# Reshaping a nanobody against an alphaproteobacterial thioesterase domain

A phenylalanine on a target strand marked this site, offering both its ring and its backbone to a binder, with a helix alongside. The target was a thioesterase domain-containing protein from Alphaproteobacteria, and the binder was a 126-residue nanobody, numbered here sequentially rather than by an antibody scheme. Every structure and binding outcome below came from prediction, not measurement.

Target sequence: MSSEYERLLRETAAAIPYLAFLGIRFETAGNELTGVLPYAPDLIGNPLIPALHGGVTAAFLEVTAITGLVWSGLRQGVIAVQAPVILPKTIDLTIDYLRPGTARDAFARARINRSGRRYASVHVEAWQDEPDRPFAQATGHFLMQRG

Starting nanobody: DVQLVESGGGLVQAGGSLRVSCAASGRTLSSYDFGWFRQAPGKEREFVAAISWGRGNTYYADSVKGRFTISRDSAKNTVYLQMNSLKPEDTAVYYCAAIPPLFIRSMFRAGEYDYWGQGTQVTVSS

Backbone model:
């Protein structure tokens, strides 16, 4: 069930202090995951705008991509249902910073371009107002892990 | 997988202050959202305050905003509710509660919380 996959992801994330520091969350609607980066002042990189730190945005995009791969992989049976979940490893991540992320919550969604047993390609976009107006996007390639 | 124990309740005069505590065990504080709820005799539990996992964003019911402060101390694995300018209407059993992290659930609804303490009585005399 989807609650078992959520439990596995929660247990895995609880062991990663960097995720707790960023405060990243996910909202589910059927099979779709939306990443949520709740705003906090410590996430600001450029105080003049103010704008979210580019590194924070990159981490948010990467985590959203990896979580999307795991979510899809668990539901499709290509990632083993086990504790802890073995996470895909980032091979590369190419990020476009389209406009400043502002001092507000941010959202992200991954689209899997290709996913096999060994390798995956993912596109991920982050927005604050509307999904079709992202402030950042990335394409990443990931090494899929066997359970 | 978290156990919650409240303490610090008591009798206090209107206008006074009190701090209630919620000791957590089994898991670290930053791994859960925590909420304080209260229940007056004959009433339903109502939301008072919440602190989110990770970075600890805080949220308050309108009736307590500006008077109550939720906080946490990671070294003591304890969540606090500092209650200032207390009113007789604040008289209730105060409950600490926790939600597992990562996936969004409403921090404002008691029905969304998985783990609960046994409660601590706060009585505000006029």
């Amino acid at each position: 069930m989807s609650s078992e996959y959520e439990r596995l992801l929660r247990e895995t994330a609880a062991a990663i202090p960097y995720l707790a520091f960023l405060g990243i969350r996910f909202e589910t609607a059927g099979n779709e995951l939306t990443g949520v980066l709740p705003y906090a002042p410590d996430l600001i990189g450029n105080p003049l705008i103010p704008a979210l730190h580019g590194g924070v945005t990159a981490a948010f995009l990467e985590v959203t991509a990896i979580t999307g791969l795991v979510w899809s992989g668990l539901r499709q049976g290509v990632i083993a249902v086990q504790a802890p979940v073995i996470l895909p490893k980032t091979i590369d991540l190419t990020i476009d910073y389209l406009r400043p992320g502002t001092a507000r919550d941010a959202f992200a969604r991954a689209r899997i371009n290709r996913s096999g047993r060994r390798y995956a390609s993912v596109h991920v976009e982050a927005w604050q107002d509307e999904p079709d107006r992202p402030f950042a996007q990335a394409t990443g390639h990931f090494l899929m892990q066997r359970g | 997988d978290v156990q919650l124990v409240e303490s610090g309740g008591g009798l206090v005069q209107a206008g006074g202050s009190l701090r209630v505590s919620c000791a957590a065990s089994g898991r670290t504080l930053s791994s859960y959202d925590f909420g304080w709820f209260r229940q007056a005799p004959g009433k339903e539990r109502e939301f008072v305050a919440a602190i989110s996992w990770g970075r600890g964003n805080t949220y308050y019911a309108d009736s307590v905003k500006g008077r109550f402060t939720i906080s946490r101390d990671s070294a003591k694995n304890t969540v606090y509710l500092q209650m200032n300018s207390l009113k007789p209407e604040d008289t209730a059993v105060y409950y600490c509660a926790a939600i597992p992290p990562l996936f969004i659930r409403s921090m404002f609804r008691a029905g969304e919380y998985d783990y609960w303490g046994q409660g601590t009585q706060v009585t505000v005399s006029s």

That phenylalanine was Phe26. At the start, CDR3 residues Leu102 and Ile104 hydrogen-bonded to its backbone, while Phe103 lay against it and the helix. CDR1's Asp33 formed a salt bridge with target Arg25, and CDR2 reached the patch around target Ala20, Leu22 and Asp42. Each step mutated the best design so far.

## Step 1: Asn57→Phe and Arg105→Ser

Binder Asn57 had hydrogen-bonded to the backbone of target Tyr39, while Arg105 had no steady partner. With both replaced, the predicted grip on the target tightened, and the pair was kept.

Phe57 rested on target Pro38, and Ser105 hydrogen-bonded to target Glu27. Aromatic rings stack well on proline, and a short serine is cheaper to immobilize than arginine, so either could have helped.

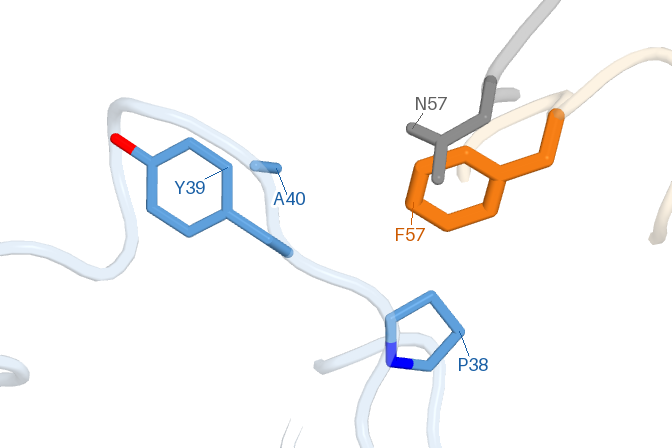
Asn57→Phe beside target Pro38, Tyr39 and Ala40, with the old side chain gray, the new one orange and target residues blue. In every panel, a dashed line is a polar contact in that particular model; the description keeps to bonds found in a majority of the models.

## Step 2: Arg55→Phe and Ser106→Thr

Binder Arg55 had touched target Leu22 and Gly23, hydrogen-bonded to the Phe21 backbone and formed a salt bridge with Asp42. Ser106 had only grazed target Arg10. The binder bearing both mutations was predicted to engage less tightly than the best design so far.

Phe55 lay against target Leu22, Ala40, Asp42 and Leu43 but lost both polar interactions, which the ring's packing may not have repaid. Thr106 remained peripheral. Neither was kept.

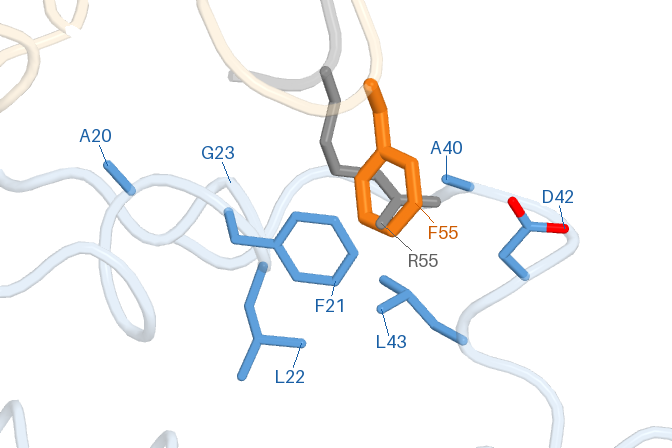
Arg55→Phe among target Phe21, Leu22, Ala40, Asp42 and Leu43.

## Step 3: Arg55→Leu, Pro100→Lys, Leu102→Phe and Ile104→Leu

Besides Arg55, with its Asp42 salt bridge, this step changed three CDR3 residues. Pro100 had touched target Arg10, Leu102 had nestled among Leu9, Arg10, Ala13 and Phe26, and Ile104 had covered Arg25 and Val36. The four mutations boosted predicted affinity and were carried forward.

Leu55 packed against target Phe21, Leu22, Asp42 and Leu43 and made a backbone hydrogen bond with Phe21, so the salt bridge was dispensable in this combination. Phe102 reached further, to target Thr67, plausibly filling its largely nonpolar pocket better. Lys100 met target Ala14, and Leu104 lay over Arg25 and Glu27. The credit could not be divided.

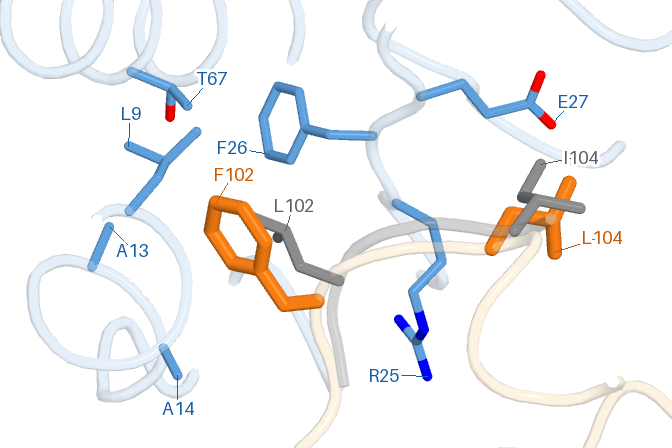
Leu102→Phe and Ile104→Leu with target Leu9, Ala13, Arg25, Phe26, Glu27 and Thr67.

## Step 4: Ser52→Gln, Gly54→Phe, Phe102→Val and Met107→Trp

Binder Ser52 and Met107 had skimmed target Arg25, Gly54 had skimmed Phe21, and Phe102 had occupied the pocket beside Phe26. Predicted binding fell far below the best design so far, and the set was dropped.

No reliable complex emerged, leaving no contacts to interpret. Valine may have underfilled the pocket, or the three enlarged residues may have crowded the interface.

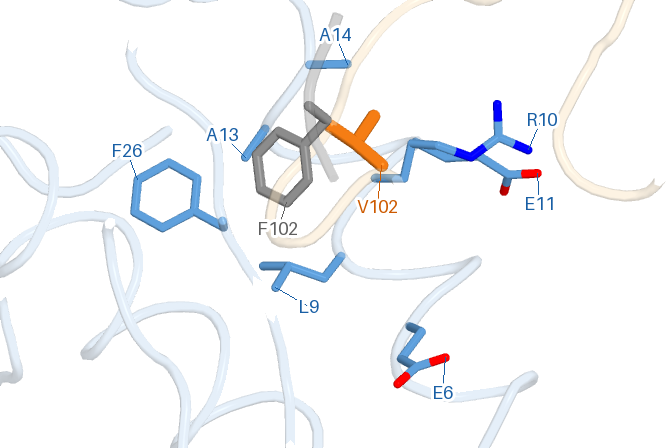
Phe102→Val laid onto the earlier design's pose, near target Leu9, Arg10, Ala13 and Phe26.

## Step 5: Phe57→Met and Leu104→Ser

Binder Phe57 had by now spread across target Gly23, Pro38, Tyr39 and Ala40, while Leu104 covered Arg25 and Glu27. The pair was unfavorable for predicted binding and was discarded.

Met57 retained only target Pro38 and Ala40. Ser104 kept the backbone bond to Phe26 and added a hydrogen bond to Glu27. That bond probably did not make up for less nonpolar coverage at the two positions.

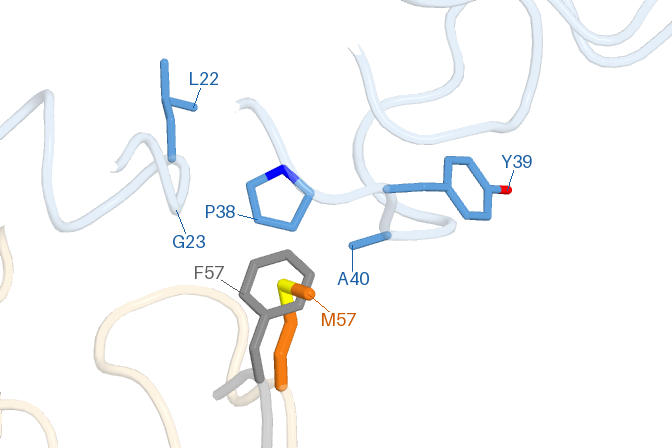
Phe57→Met beside target Gly23, Pro38, Tyr39 and Ala40.

## Step 6: Gly54→Lys, Phe102→Tyr, Phe103→Leu and Arg109→Leu

Binder Phe102 had filled the pocket, and Phe103 had lain against target Glu6, Leu9, Arg10 and Phe26. Gly54 and Arg109 had only brushed target Phe21 and Met1, respectively. The predicted outcome was a steep decline, so none was retained.

The variant found no convincing placement. A buried hydroxyl at 102, the missing ring at 103 or a long side chain at 54 could each have been responsible.

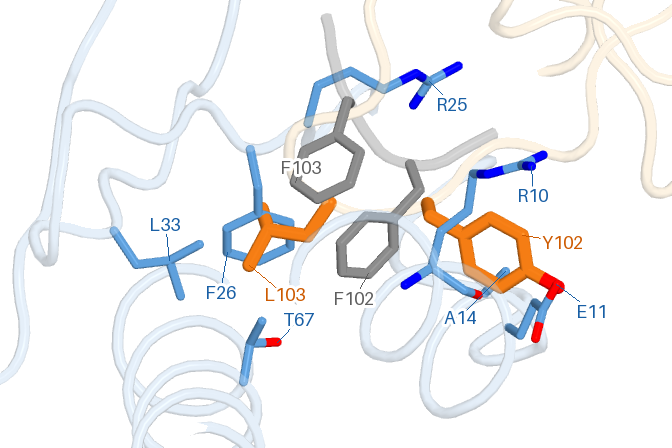
Phe103→Leu and Phe102→Tyr laid onto the earlier design's pose, near target Arg10, Phe26 and Thr67.

## Step 7: Gly54→Phe and Pro101→Asp

Binder Gly54 had sat at the edge of target Phe21, and Pro101 had rested on Ala20. With both altered, the predicted grip loosened sharply, and the variant was set aside.

Its pose was uncertain. Every large residue tried at 54 had now accompanied a collapse, suggesting limited room, although none was tested alone. Aspartate also put a charge where proline had stiffened the loop against a nonpolar spot.

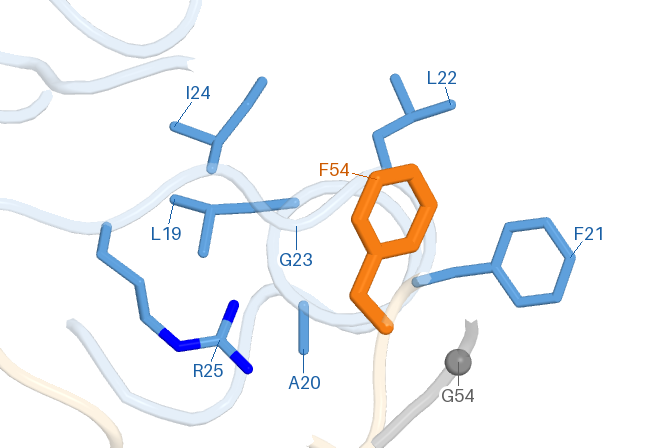
Gly54→Phe laid onto the earlier design's pose, near target Ala20, Phe21 and Leu22.

## Step 8: Asp33→Ile and Trp53→Ile

Binder Asp33 had paired with target Arg25, and Trp53 had leaned on Ala20 and Phe21. The double mutant was predicted to engage far less tightly than the best design so far and was rejected.

No dependable pose remained. Isoleucine could neither balance the arginine's charge nor match tryptophan's broad face, so either loss might have mattered.

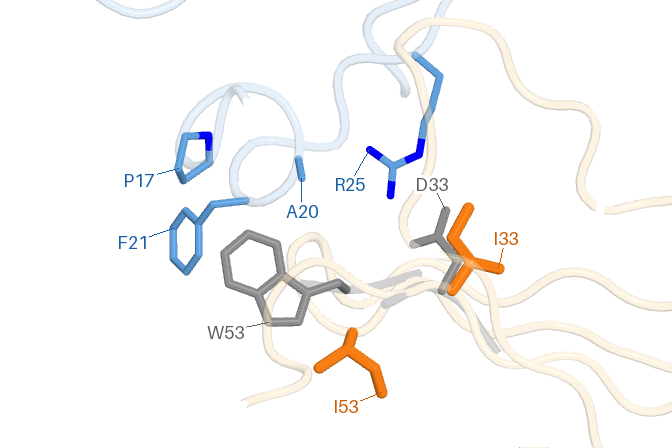
Trp53→Ile and Asp33→Ile laid onto the earlier design's pose, near target Ala20, Phe21 and Arg25.

## Step 9: Gly54→Ala, Tyr59→Phe, Phe102→Ile and Phe103→Tyr

Binder Gly54 and Tyr59 had lightly touched target Phe21 and Pro38, respectively, while Phe102 and Phe103 had both packed against Leu9, Arg10 and Phe26. These mutations severely compromised predicted affinity and were not adopted.

The complex could not be placed with confidence. One suspect was Ile102, which, like valine, branches close to the backbone and may fit the pocket poorly.

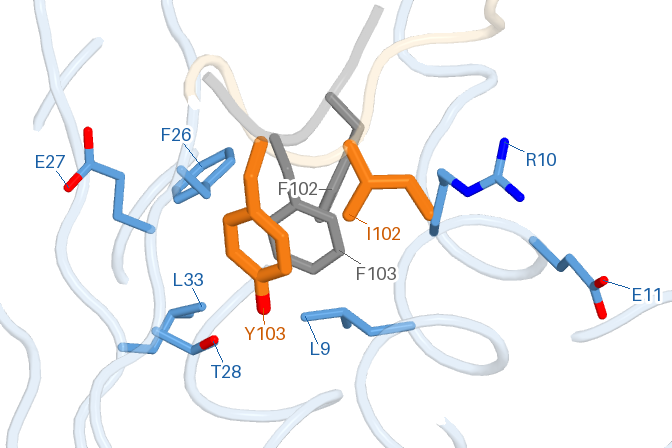
Phe103→Tyr and Phe102→Ile laid onto the earlier design's pose, near target Leu9, Arg10 and Phe26.

## Step 10: Trp53→Ile and Arg109→Phe

Binder Trp53 had contacted target Ala20 and Phe21, whereas Arg109 had hardly reached Met1. Predicted binding went down against the best design so far, which stayed in place.

Ile53 held Ala20 but lost Phe21, a possible cause, and Phe109 found no steady partner. Because a pose survived with Ile53 here, the collapse in step 8 pointed toward the loss of Asp33.

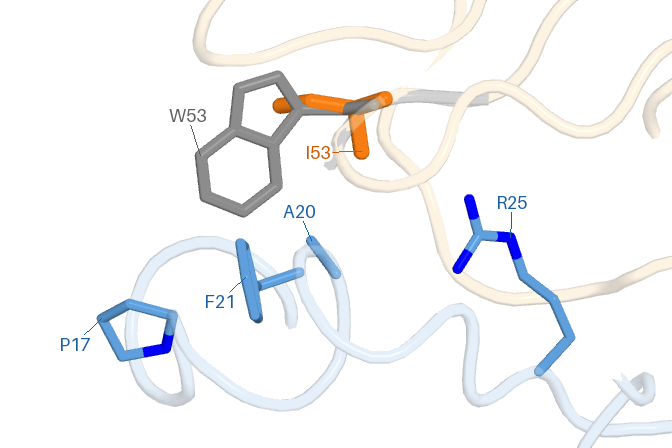
Trp53→Ile beside target Pro17, Ala20, Phe21 and Arg25.

## Step 11: Asp33→Tyr and Leu104→Arg

Binder Asp33 and Leu104 had both engaged target Arg25, through charge and packing respectively. Replacing them was strongly unfavorable for predicted binding, and both stayed as they were.

No credible pose was obtained. Removing the negative partner of Arg25 while adding a positive charge beside it may have turned attraction into repulsion.

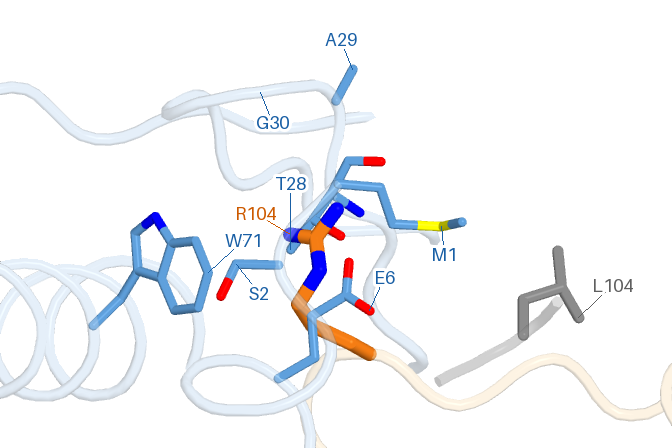
Leu104→Arg laid onto the earlier design's pose, with target Glu6, Thr28 and Trp71.

## Step 12: Leu55→Met and Phe102→Trp

Binder Leu55 had covered target Phe21, Leu22, Asp42 and Leu43, and Phe102 had reached through its pocket to Thr67. The predicted outcome was a decline, and the pair was dropped.

Met55 lost target Leu43, while Trp102 kept the pocket contacts and added Leu19. The pocket evidently could admit a larger ring, but a strained fit or the more flexible methionine may have outweighed the extra contact.

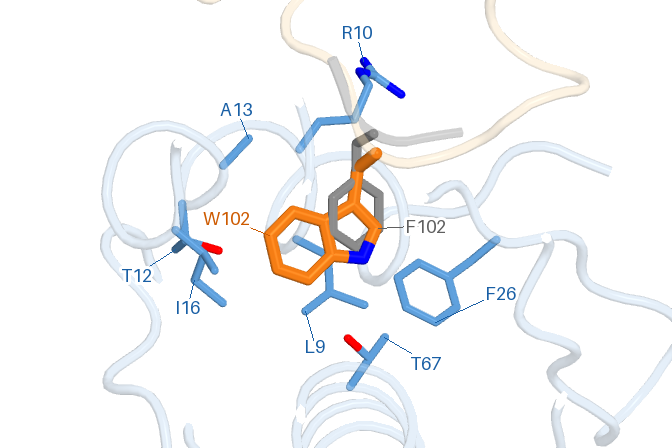
Phe102→Trp among target Leu9, Arg10, Ala13, Phe26 and Thr67.

## Step 13: Ile99→Val and Phe103→Tyr

Binder Ile99 had only grazed target Arg10, and Phe103 had packed against Glu6, Leu9, Arg10 and Phe26. After both mutations the predicted grip tightened, and this became the best design so far.

Tyr103 gave up Leu9 but hydrogen-bonded to the backbone of target Glu6. With Val99 still marginal, that bond was the likelier explanation. Tyr103 alone therefore seemed an unlikely cause of the collapse in step 9.

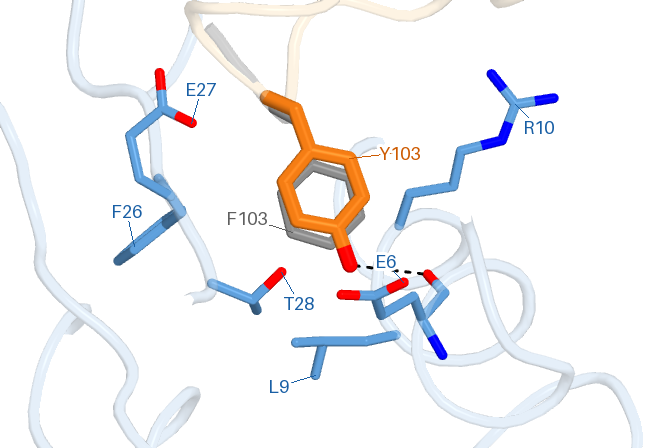
Phe103→Tyr beside target Glu6, Leu9, Arg10 and Phe26.

## Step 14: Lys100→Phe and Leu104→Arg

Binder Lys100 had by then settled against target Arg10 and formed a salt bridge with Glu11, while Leu104 still covered Arg25 and Glu27. This variant was predicted to engage far less tightly and was abandoned.

It had no trustworthy pose. Arg104 had now featured in two collapses, consistent with repulsion from target Arg25, though losing the lysine's salt bridge could also have contributed.

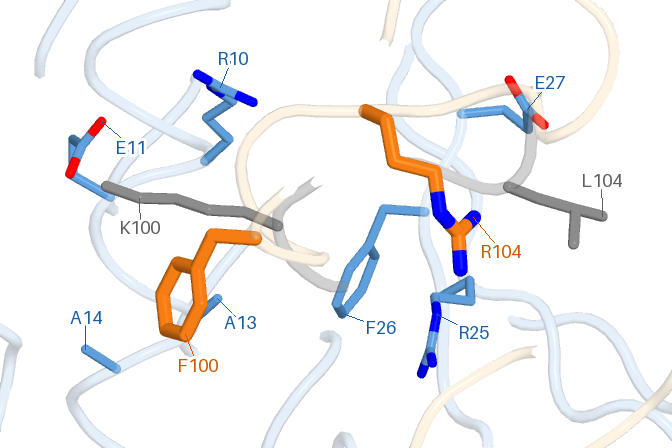
Leu104→Arg and Lys100→Phe laid onto the earlier design's pose, near target Arg10, Glu11, Arg25 and Glu27.

## Step 15: Tyr59→Val and Val99→Pro

Binder Tyr59 and Val99 had made only glancing contact with target Pro38 and Arg10, respectively. The mutations badly compromised predicted affinity and were not kept.

The pose became unreliable, which such light contacts did not explain. Proline may have distorted the base of CDR3, or Tyr59, also replaced in step 9, may have supported the binder's own structure.

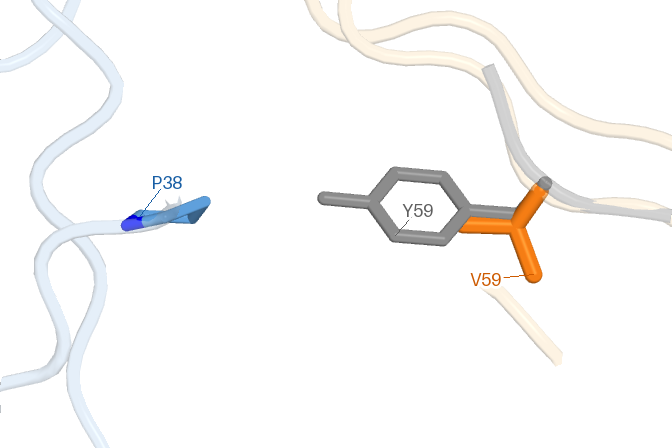
Tyr59→Val laid onto the earlier design's pose, near target Pro38.

## Step 16: Gly54→Ala and Val99→Ile

Binder Gly54 had scarcely touched target Phe21, and Val99 had scarcely touched Arg10. With alanine introduced and isoleucine restored, predicted binding rose above the best design so far, and both were kept.

Ala54 packed on target Phe21, suggesting room for a methyl group, while Ile99 made no steady contact. Elsewhere, binder Glu112 gained a salt bridge with target Arg10 and Pro101 met Arg25, but Trp53 left Ala20 and Phe21. The gain may thus have reflected a broader resettling.

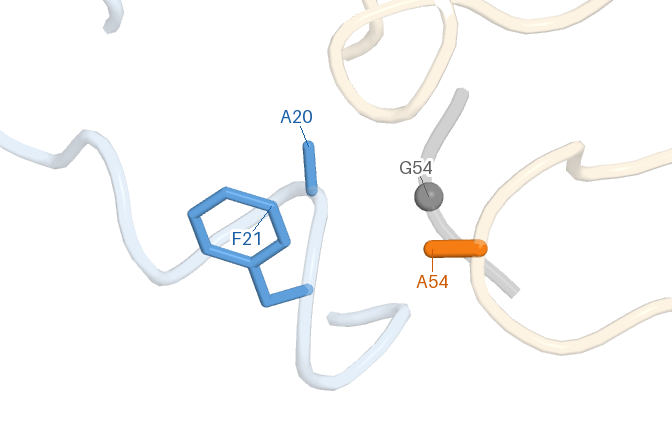
Gly54→Ala beside target Ala20 and Phe21.

## The resulting design

The step 16 design was the best overall, with a confidently modelled interface and far better predicted binding than the start. It carried Gly54→Ala, Arg55→Leu, Asn57→Phe, Pro100→Lys, Leu102→Phe, Phe103→Tyr, Ile104→Leu and Arg105→Ser.

Final nanobody: DVQLVESGGGLVQAGGSLRVSCAASGRTLSSYDFGWFRQAPGKEREFVAAISWALGFTYYADSVKGRFTISRDSAKNTVYLQMNSLKPEDTAVYYCAAIKPFYLSSMFRAGEYDYWGQGTQVTVSS

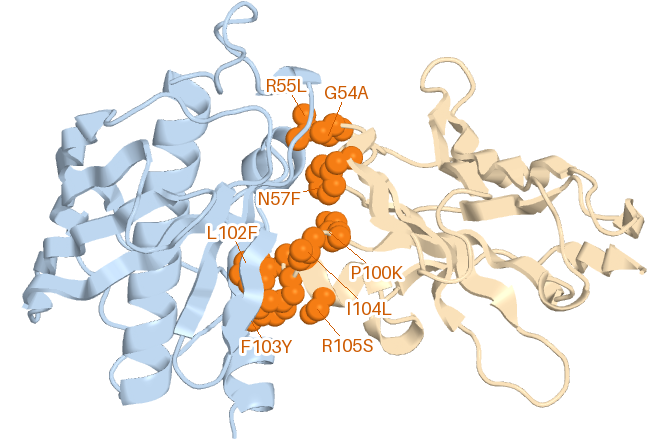
The whole final complex, with the target pale blue, the binder pale orange and side chains that differ from the start as orange spheres.

## What the target wanted

The predictions favored a CDR3 anchored to the backbone of target Phe26 through binder positions 102 and 104. They favored phenylalanine at 102 in the pocket of Leu9, Ala13, Leu19 and Phe26, tyrosine at 103 to reach the Glu6 backbone, and leucine at 104 across Arg25 and Glu27. The target's arginines were met by acids, Arg25 by Asp33 and Arg10 by Glu112, with Ser106 also hydrogen-bonding to Arg10.

In CDR2, the preferred surface was nonpolar: alanine at 54 against target Phe21, leucine at 55 against Leu22 and Leu43, and phenylalanine at 57 over Gly23 and Pro38.

The predictions disfavored variants that removed Asp33, placed a large residue at 54, put valine, isoleucine or tyrosine at 102, added a positive charge at 104, or disturbed Tyr59 or the prolines' arrangement at 99 and 101. Since mutations always came in groups, each of these cautions remained an inference.